Q: What chemical problem does this site pose?

A: The target is a dinitrogenase iron-molybdenum cofactor biosynthesis domain-containing protein from Gammaproteobacteria. The site spans helix, strand and loop, and mixes nonpolar side chains with polar and charged ones. A binder has to cover the former without stripping water from the latter and leaving them unpaired. Every structure and outcome here is computed, with no binding measurements behind it.

Q: The target sequence is: MQVIKEIDDSKMLKIAFATSDRKTVNQHFGSARSFTIYGITESEAHLLMVSEFEDLKQDGNEDKLVIKIELLKDCVAVFCRACGASAVRQLMARNIHPVKVTDGPDDIDTIIHSLQQELKDSPAGWLGKAVKQMQREQQPDRLDFMAEETWDE

The starting design, an 89-residue minibinder, is: NIVEELEEIIDYLYKQLKKQINEFDKFMEYFKKEIIEPVKSPEKKKLLKRIYRIIQKIMDEYFKELFEGIPELAELKEELKKLEEEEEQ

Structure prediction before any mutation:
């Protein structure tokens, strides 16, 4: 376990990256040997956690997939090279958006800067939804949890 | 405008996908607890567990296909946005 500075991350968006070198998104989700998790705001990015896994050659085991997803439970998204069908379903069910990195930048610092620029400008898609959800959780009056969007309204 | 309409469609598709996943997960939990677990015959229970795994596999592939298609729409939306910006110059 790696000790990282105590930072108040309650107001940060948590983003995970499937990476073997802590610099690029170069791993498939199911076989990833490591994830790095950053907490970001419009202007700050902090490395919150690094998780490492061994013996990924046996990665057909559902228990290992569940463990990986539990480590990401507070994240709003995970960046990876590819994501298998079972992982997509389980991540989506837990409100963790899988982002497939294909032709765009795969450098983590570059991806973070792009997210921060979008946060400053007008976040849309999964990022916009994550911002709205965080704002809702920080509201003084939380009695309207059930007002969270139902589909088709 | 067209770009805003596409953003709404993309958001709608993600919401539908998430709702379908949640409903499917609830059904599978119901199937496991209310259909499989009460069965006393070990042979019938083993067969039902195989059926469960097949249903799970089919639906996992369905959800993945839906999920992977939406980013293609988002890319085309961005191309349209760029074309509209060029027309305004």
């Amino acid at each position: 376990m790696q000790v990282i500075k105590e930072i108040d991350d309650s107001k940060m968006l948590k983003i995970a990256f499937a990476t073997s070198d802590r610099k690029t998104v170069n791993q498939h989700f199911g076989s990833a040997r490591s994830f790095t998790i950053y907490g970001i705001t419009e202007s700050e990015a902090h490395l919150l956690m690094v998780s490492e896994f061994e013996d990924l050659k046996q990665d057909g085991n559902e228990d290992k997939l569940v463990i990986k997803i539990e480590l990401l439970k507070d994240c709003v998204a995970v960046f990876c090279r590819a994501c298998g069908a079972s992982a997509v379903r389980q991540l989506m069910a837990r409100n963790i958006h899988p982002v497939k990195v294909t032709d765009g930048p795969d450098d983590i610092d570059t991806i973070i800067h792009s997210l921060q620029q979008e946060l400053k400008d007008s976040p849309a898609g999964w990022l916009g939804k994550a911002v709205k959800q965080m704002q809702r959780e920080q509201q003084p009056d939380r009695l309207d949890f059930m007002a969270e969007e139902t589909w088709d309204e | 405008n067209i770009v805003e309409e596409l953003e709404e469609i993309i958001d709608y598709l993600y919401k539908q996908l998430k709702k379908q996943i949640n409903e499917f997960d609830k059904f599978m939990e119901y199937f496991k607890k209310e259909i499989i677990e009460p069965v006393k015959s070990p042979e019938k229970k083993k067969l039902l567990k195989r059926i469960y795994r097949i249903i799970q596999k089919i639906m996992d592939e369905y959800f993945k296909e839906l999920f992977e298609g939406i980013p293609e729409l988002a890319e085309l939306k961005e191309e349209l946005k760029k074309l509209e910006e060029e027309e305004e110059q």

What does D60E/F63S do, in the binder's second helix?

A: The starting design has no reliable placement on the target, so neither old residue has known contacts. Predicted affinity is lower, and the placement stays uncertain. Losing an aromatic ring may remove useful nonpolar surface, but the two changes cannot be separated.

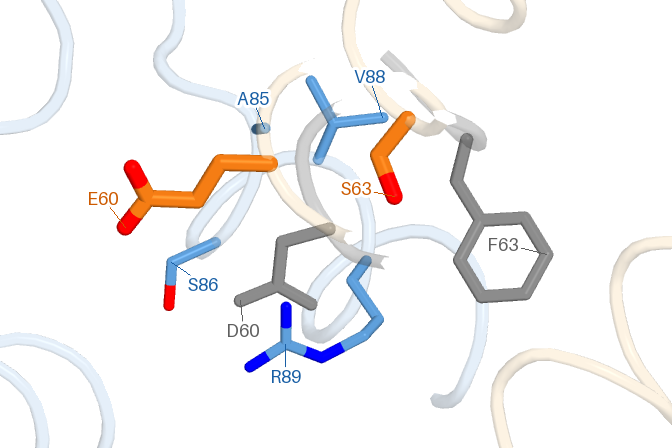
D60E/F63S near target A85, V88 and R89, with old side chains gray, new ones orange and target residues blue. Each close-up shows one of several predicted models, with close polar atoms joined by dashes; a bond that most other predictions lack is treated as absent in the text.

Q: And D11G/K15Y, in the first helix?

A: Again the old contacts are unknown. This candidate also has lower predicted affinity and no settled position. Glycine tends to destabilize a helix, which may contribute.

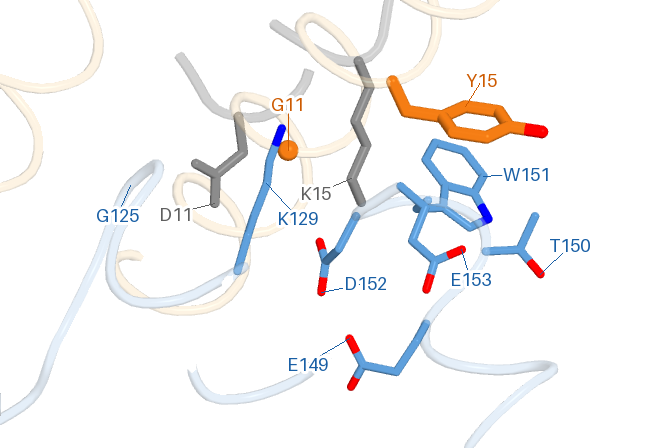
D11G/K15Y with target residues including K129, W151 and D152.

Q: K19T/Q56H changes one residue in each helix. What follows?

A: Neither has a known partner, and predicted affinity comes out lower. With the complex still uncertain, no contacts explain why.

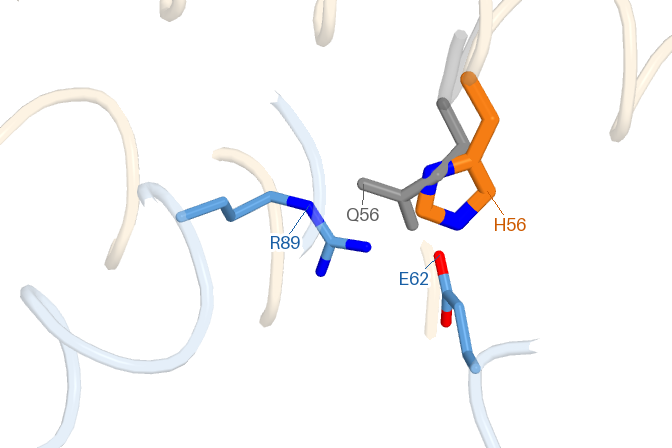
Q56H with target E62 and R89.

Q: What about E61F/K64V, which makes two charged positions in the second helix nonpolar?

A: Their original contacts are likewise undefined. Predicted affinity is lower, and no dependable arrangement emerges. Valine's poor fit to helices is one possible cost. The starting sequence remains the working design.

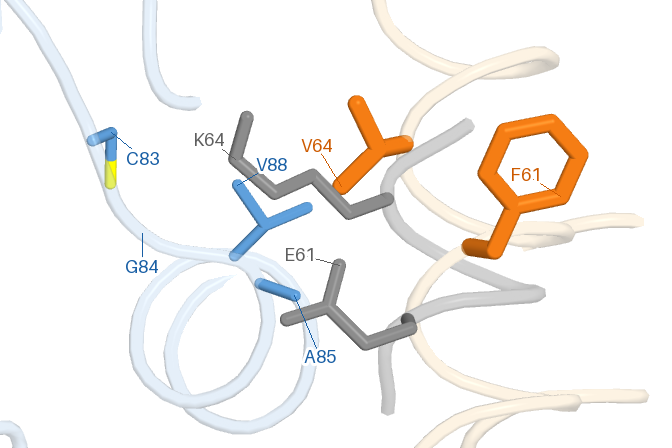
E61F/K64V with target C83, G84, A85 and V88.

Q: How does K18R/L76F fare, with one change in each helix?

A: Neither K18 nor L76 can be assigned a partner. Predicted affinity is higher, and this becomes the working design, now with a credible position on the target. R18 lies against target N95 and hydrogen-bonds to it, despite the like charge of target K129 nearby. F76 makes no lasting contact. Arginine's broad hydrogen-bonding tip is a plausible cause, though F76 could help through the binder's fold.

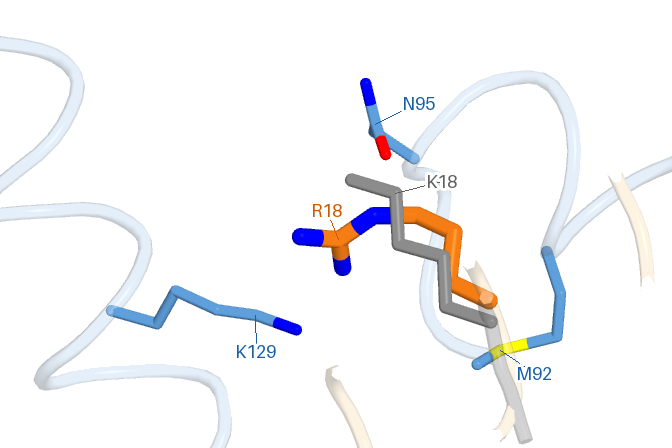
K18R with target M92, N95 and K129.

Q: What of Y12F/E85K?

A: Binder Y12, in the first helix, and E85, in the second, both stay clear of the target. Predicted affinity is essentially unchanged. The replacements stay clear too, which probably explains it, and neither is kept.

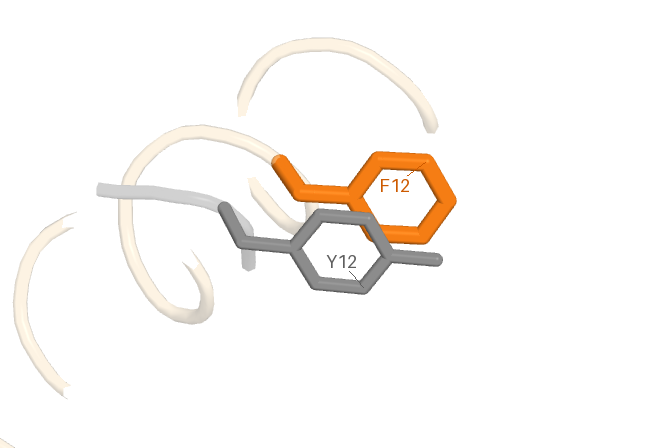
Y12F, with no target residue close enough to draw.

Q: What happens with K15H/I21M, both in the first helix?

A: K15 has no regular partner, whereas I21 rests on target R89, M92 and A93. Predicted affinity is much lower, and the binder loses its defined position. Flexible methionine may fill that spot less well than compact, branched isoleucine, although K15H could share the blame.

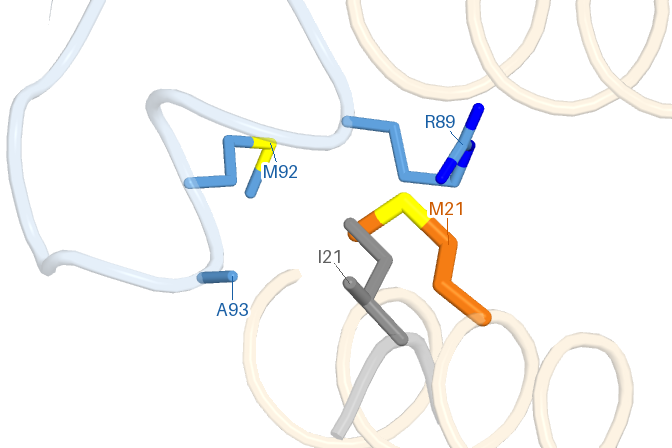
I21M with target R89, M92 and A93.

Q: And Y14L/K19R, along the same helix?

A: Y14 leans on target H97, and K19 is free of the target. The result is a far lower predicted affinity, with no trustworthy new contacts. The likelier cause is that leucine cannot reproduce the contact of a flat ring with histidine.

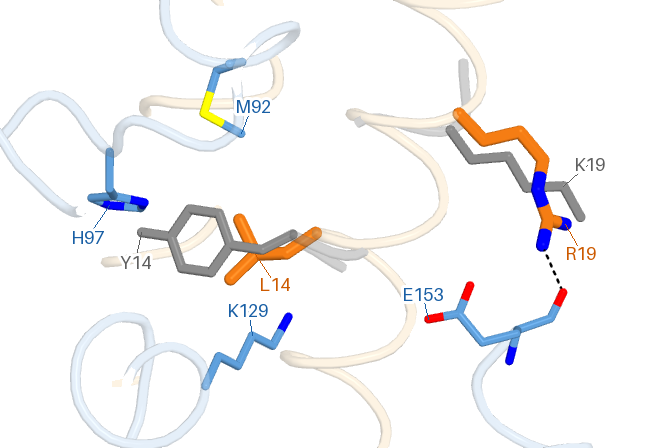
Y14L/K19R with target M92, H97, K129 and E153.

Q: What does D25N/E78K do?

A: D25, in the first helix, forms a salt bridge with target R89, while E78, in the second, has no stable contact. Predicted affinity is lower, and the placement becomes doubtful. Asparagine keeps roughly aspartate's shape without its charge, so the lost ion pair is a reasonable suspect.

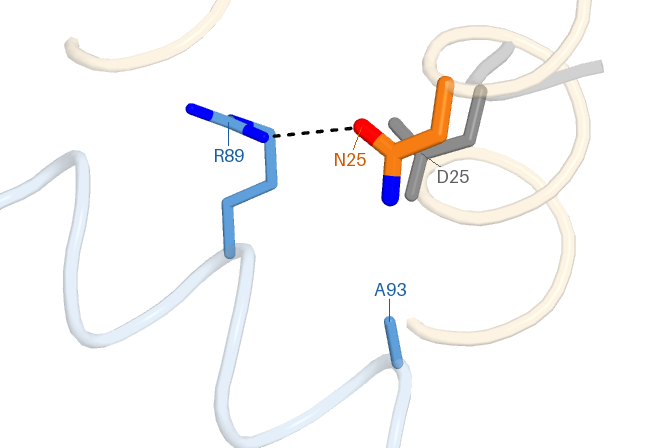
D25N with target R89 and A93.

Q: How about N22L/E86A?

A: N22, in the first helix, only grazes target A93, and E86, in the second, is off the interface. This candidate has higher predicted affinity and becomes the working design. L22 settles against target A93, while binder A86 remains uninvolved. R18 now hydrogen-bonds to the backbone of target M92 and A93 and is no longer close to K129. Leucine probably suits alanine's methyl group better than an amide does, and the repositioned arginine may add to the gain.

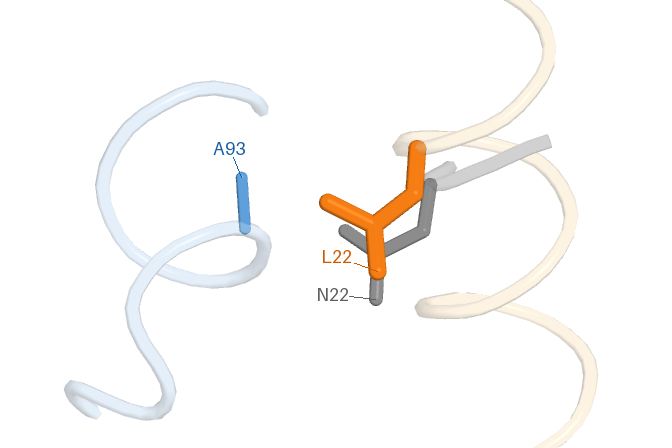
N22L with target A93.

Q: What comes of K64L/E72K, in the second helix?

A: K64 hydrogen-bonds to the backbone of target C83 and lies against A85; E72 has no persistent partner. Predicted affinity is higher, so both changes are carried forward. L64 gives up the hydrogen bond but covers target A85 and V88, and K72 stays out of contact. This patch seems to favor leucine's nonpolar bulk. The earlier valine is nonpolar too, but it is shorter and came with E61F in a different background.

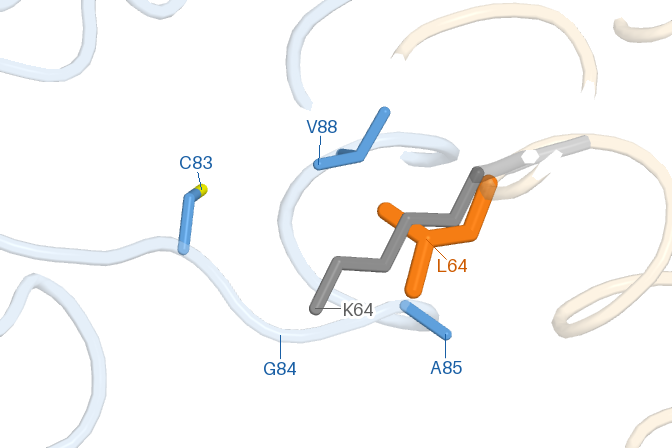
K64L with target C83, G84, A85 and V88.

Q: And I58T/E88N, also in the second helix?

A: Neither binder residue engages the target. Predicted affinity stays about level, consistent with the new residues not engaging it either. The working design stands.

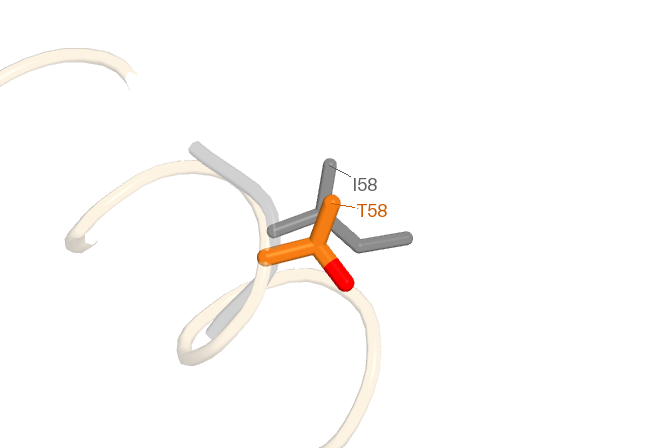
I58T, with no target residue near enough to show.

Q: What is the effect of I21T/L64E?

A: I21 sits on target R89, M92 and A93, and L64 on A85 and V88. Predicted affinity ends up far lower, with no reliable complex. Both changes put polar groups against largely nonpolar surface, and burying glutamate's charge would be costly. Either or both could be responsible.

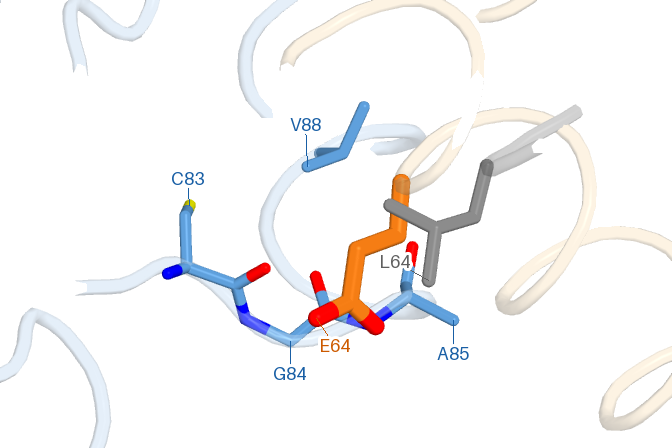
L64E laid onto the working design's pose, with target C83, G84, A85 and V88.

Q: What about K15R/F67M?

A: K15 still lacks a partner, while F67, in the second helix, nestles among target V88, M92, H97 and P98. Predicted affinity is sharply lower, and the binder's position is no longer clear. Methionine is hydrophobic but probably cannot cover this surface as a rigid ring does. Still, every candidate that changes K15 has lost ground, so that change cannot be dismissed.

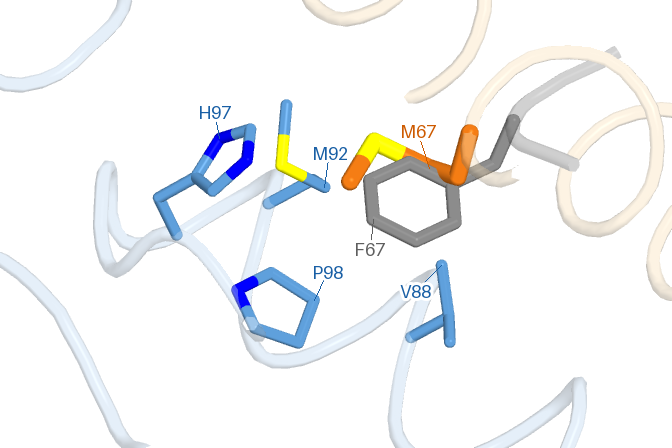
F67M with target V88, M92, H97 and P98.

Q: And R18F/I21A?

A: R18 hydrogen-bonds to the backbone of target M92 and A93 and lies along M92 and N95. I21 covers target R89, M92 and A93. Here predicted affinity is much lower, and the new contacts cannot be trusted. Phenylalanine cannot donate those hydrogen bonds, and alanine likely leaves a gap. Methionine, threonine and alanine at 21 all accompany large losses, suggesting that isoleucine's shape matters, though none appears alone.

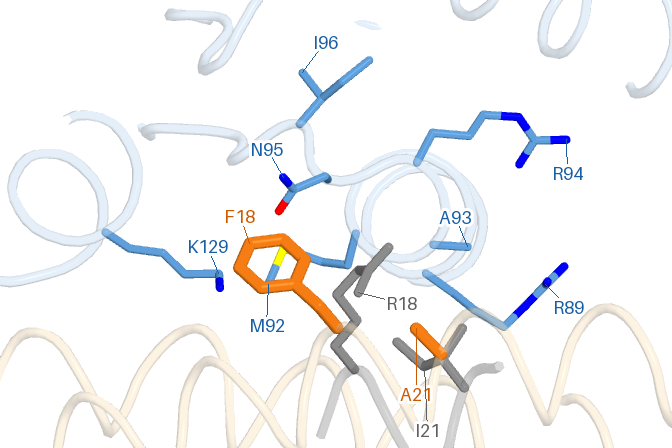
R18F/I21A with target residues including R89, M92, A93 and N95.

Q: What does P71T/E85K do, in the second helix?

A: Neither old residue holds a contact with the target. Predicted affinity is higher, and both changes join the working design. T71 and K85 also stay off the target, so contacts do not explain the gain. Replacing proline may steady the helix, and E85K made little difference alongside Y12F, but that does not prove P71T is the cause.

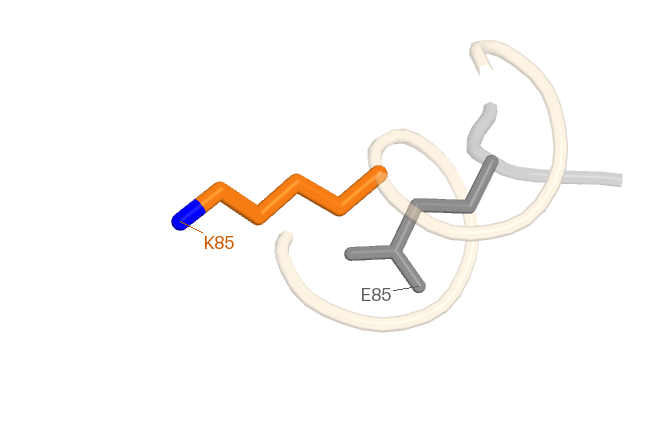
E85K, with no target residue within drawing range.

Q: Which design is best overall?

A: That one, with far higher predicted affinity than the start and a confidently modelled interface. It carries K18R/N22L/K64L/P71T/E72K/L76F/E85K/E86A.

Its sequence is: NIVEELEEIIDYLYKQLRKQILEFDKFMEYFKKEIIEPVKSPEKKKLLKRIYRIIQKIMDEYFLELFEGITKLAEFKEELKKLEKAEEQ

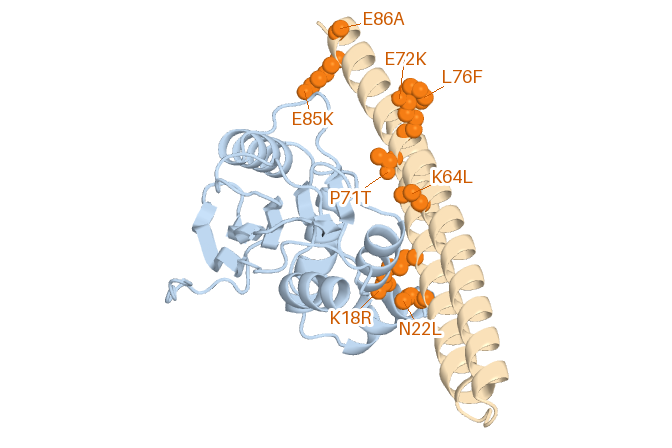
The final complex, with the target pale blue, the binder pale orange and side chains that differ from the start as orange spheres.

Q: What does this target want from a binder?

A: The predictions favor nonpolar cover for the target helix running from A85 to A93. Binder I21 supplies a branched side chain against R89, M92 and A93, while leucines at 22 and 64 cover A93 and the A85–V88 patch. Aromatic rings suit the strand side, with F67 against V88, M92, H97 and P98, and Y14 against H97.

Polar groups are favored where they have partners. Binder R18 donates hydrogen bonds to the backbone of target M92 and A93. Binder D25 and D60 both form salt bridges with target R89, which F63 also lies against. Binder E7 adds a contact with target A124, though no candidate tests it.

The predictions argue against shrinking or reshaping I21, putting a charge at 64, removing the rings at 14, 63 or 67, neutralizing D25, or taking away R18's hydrogen bonds. Since all changes come in pairs, each of these preferences remains an inference.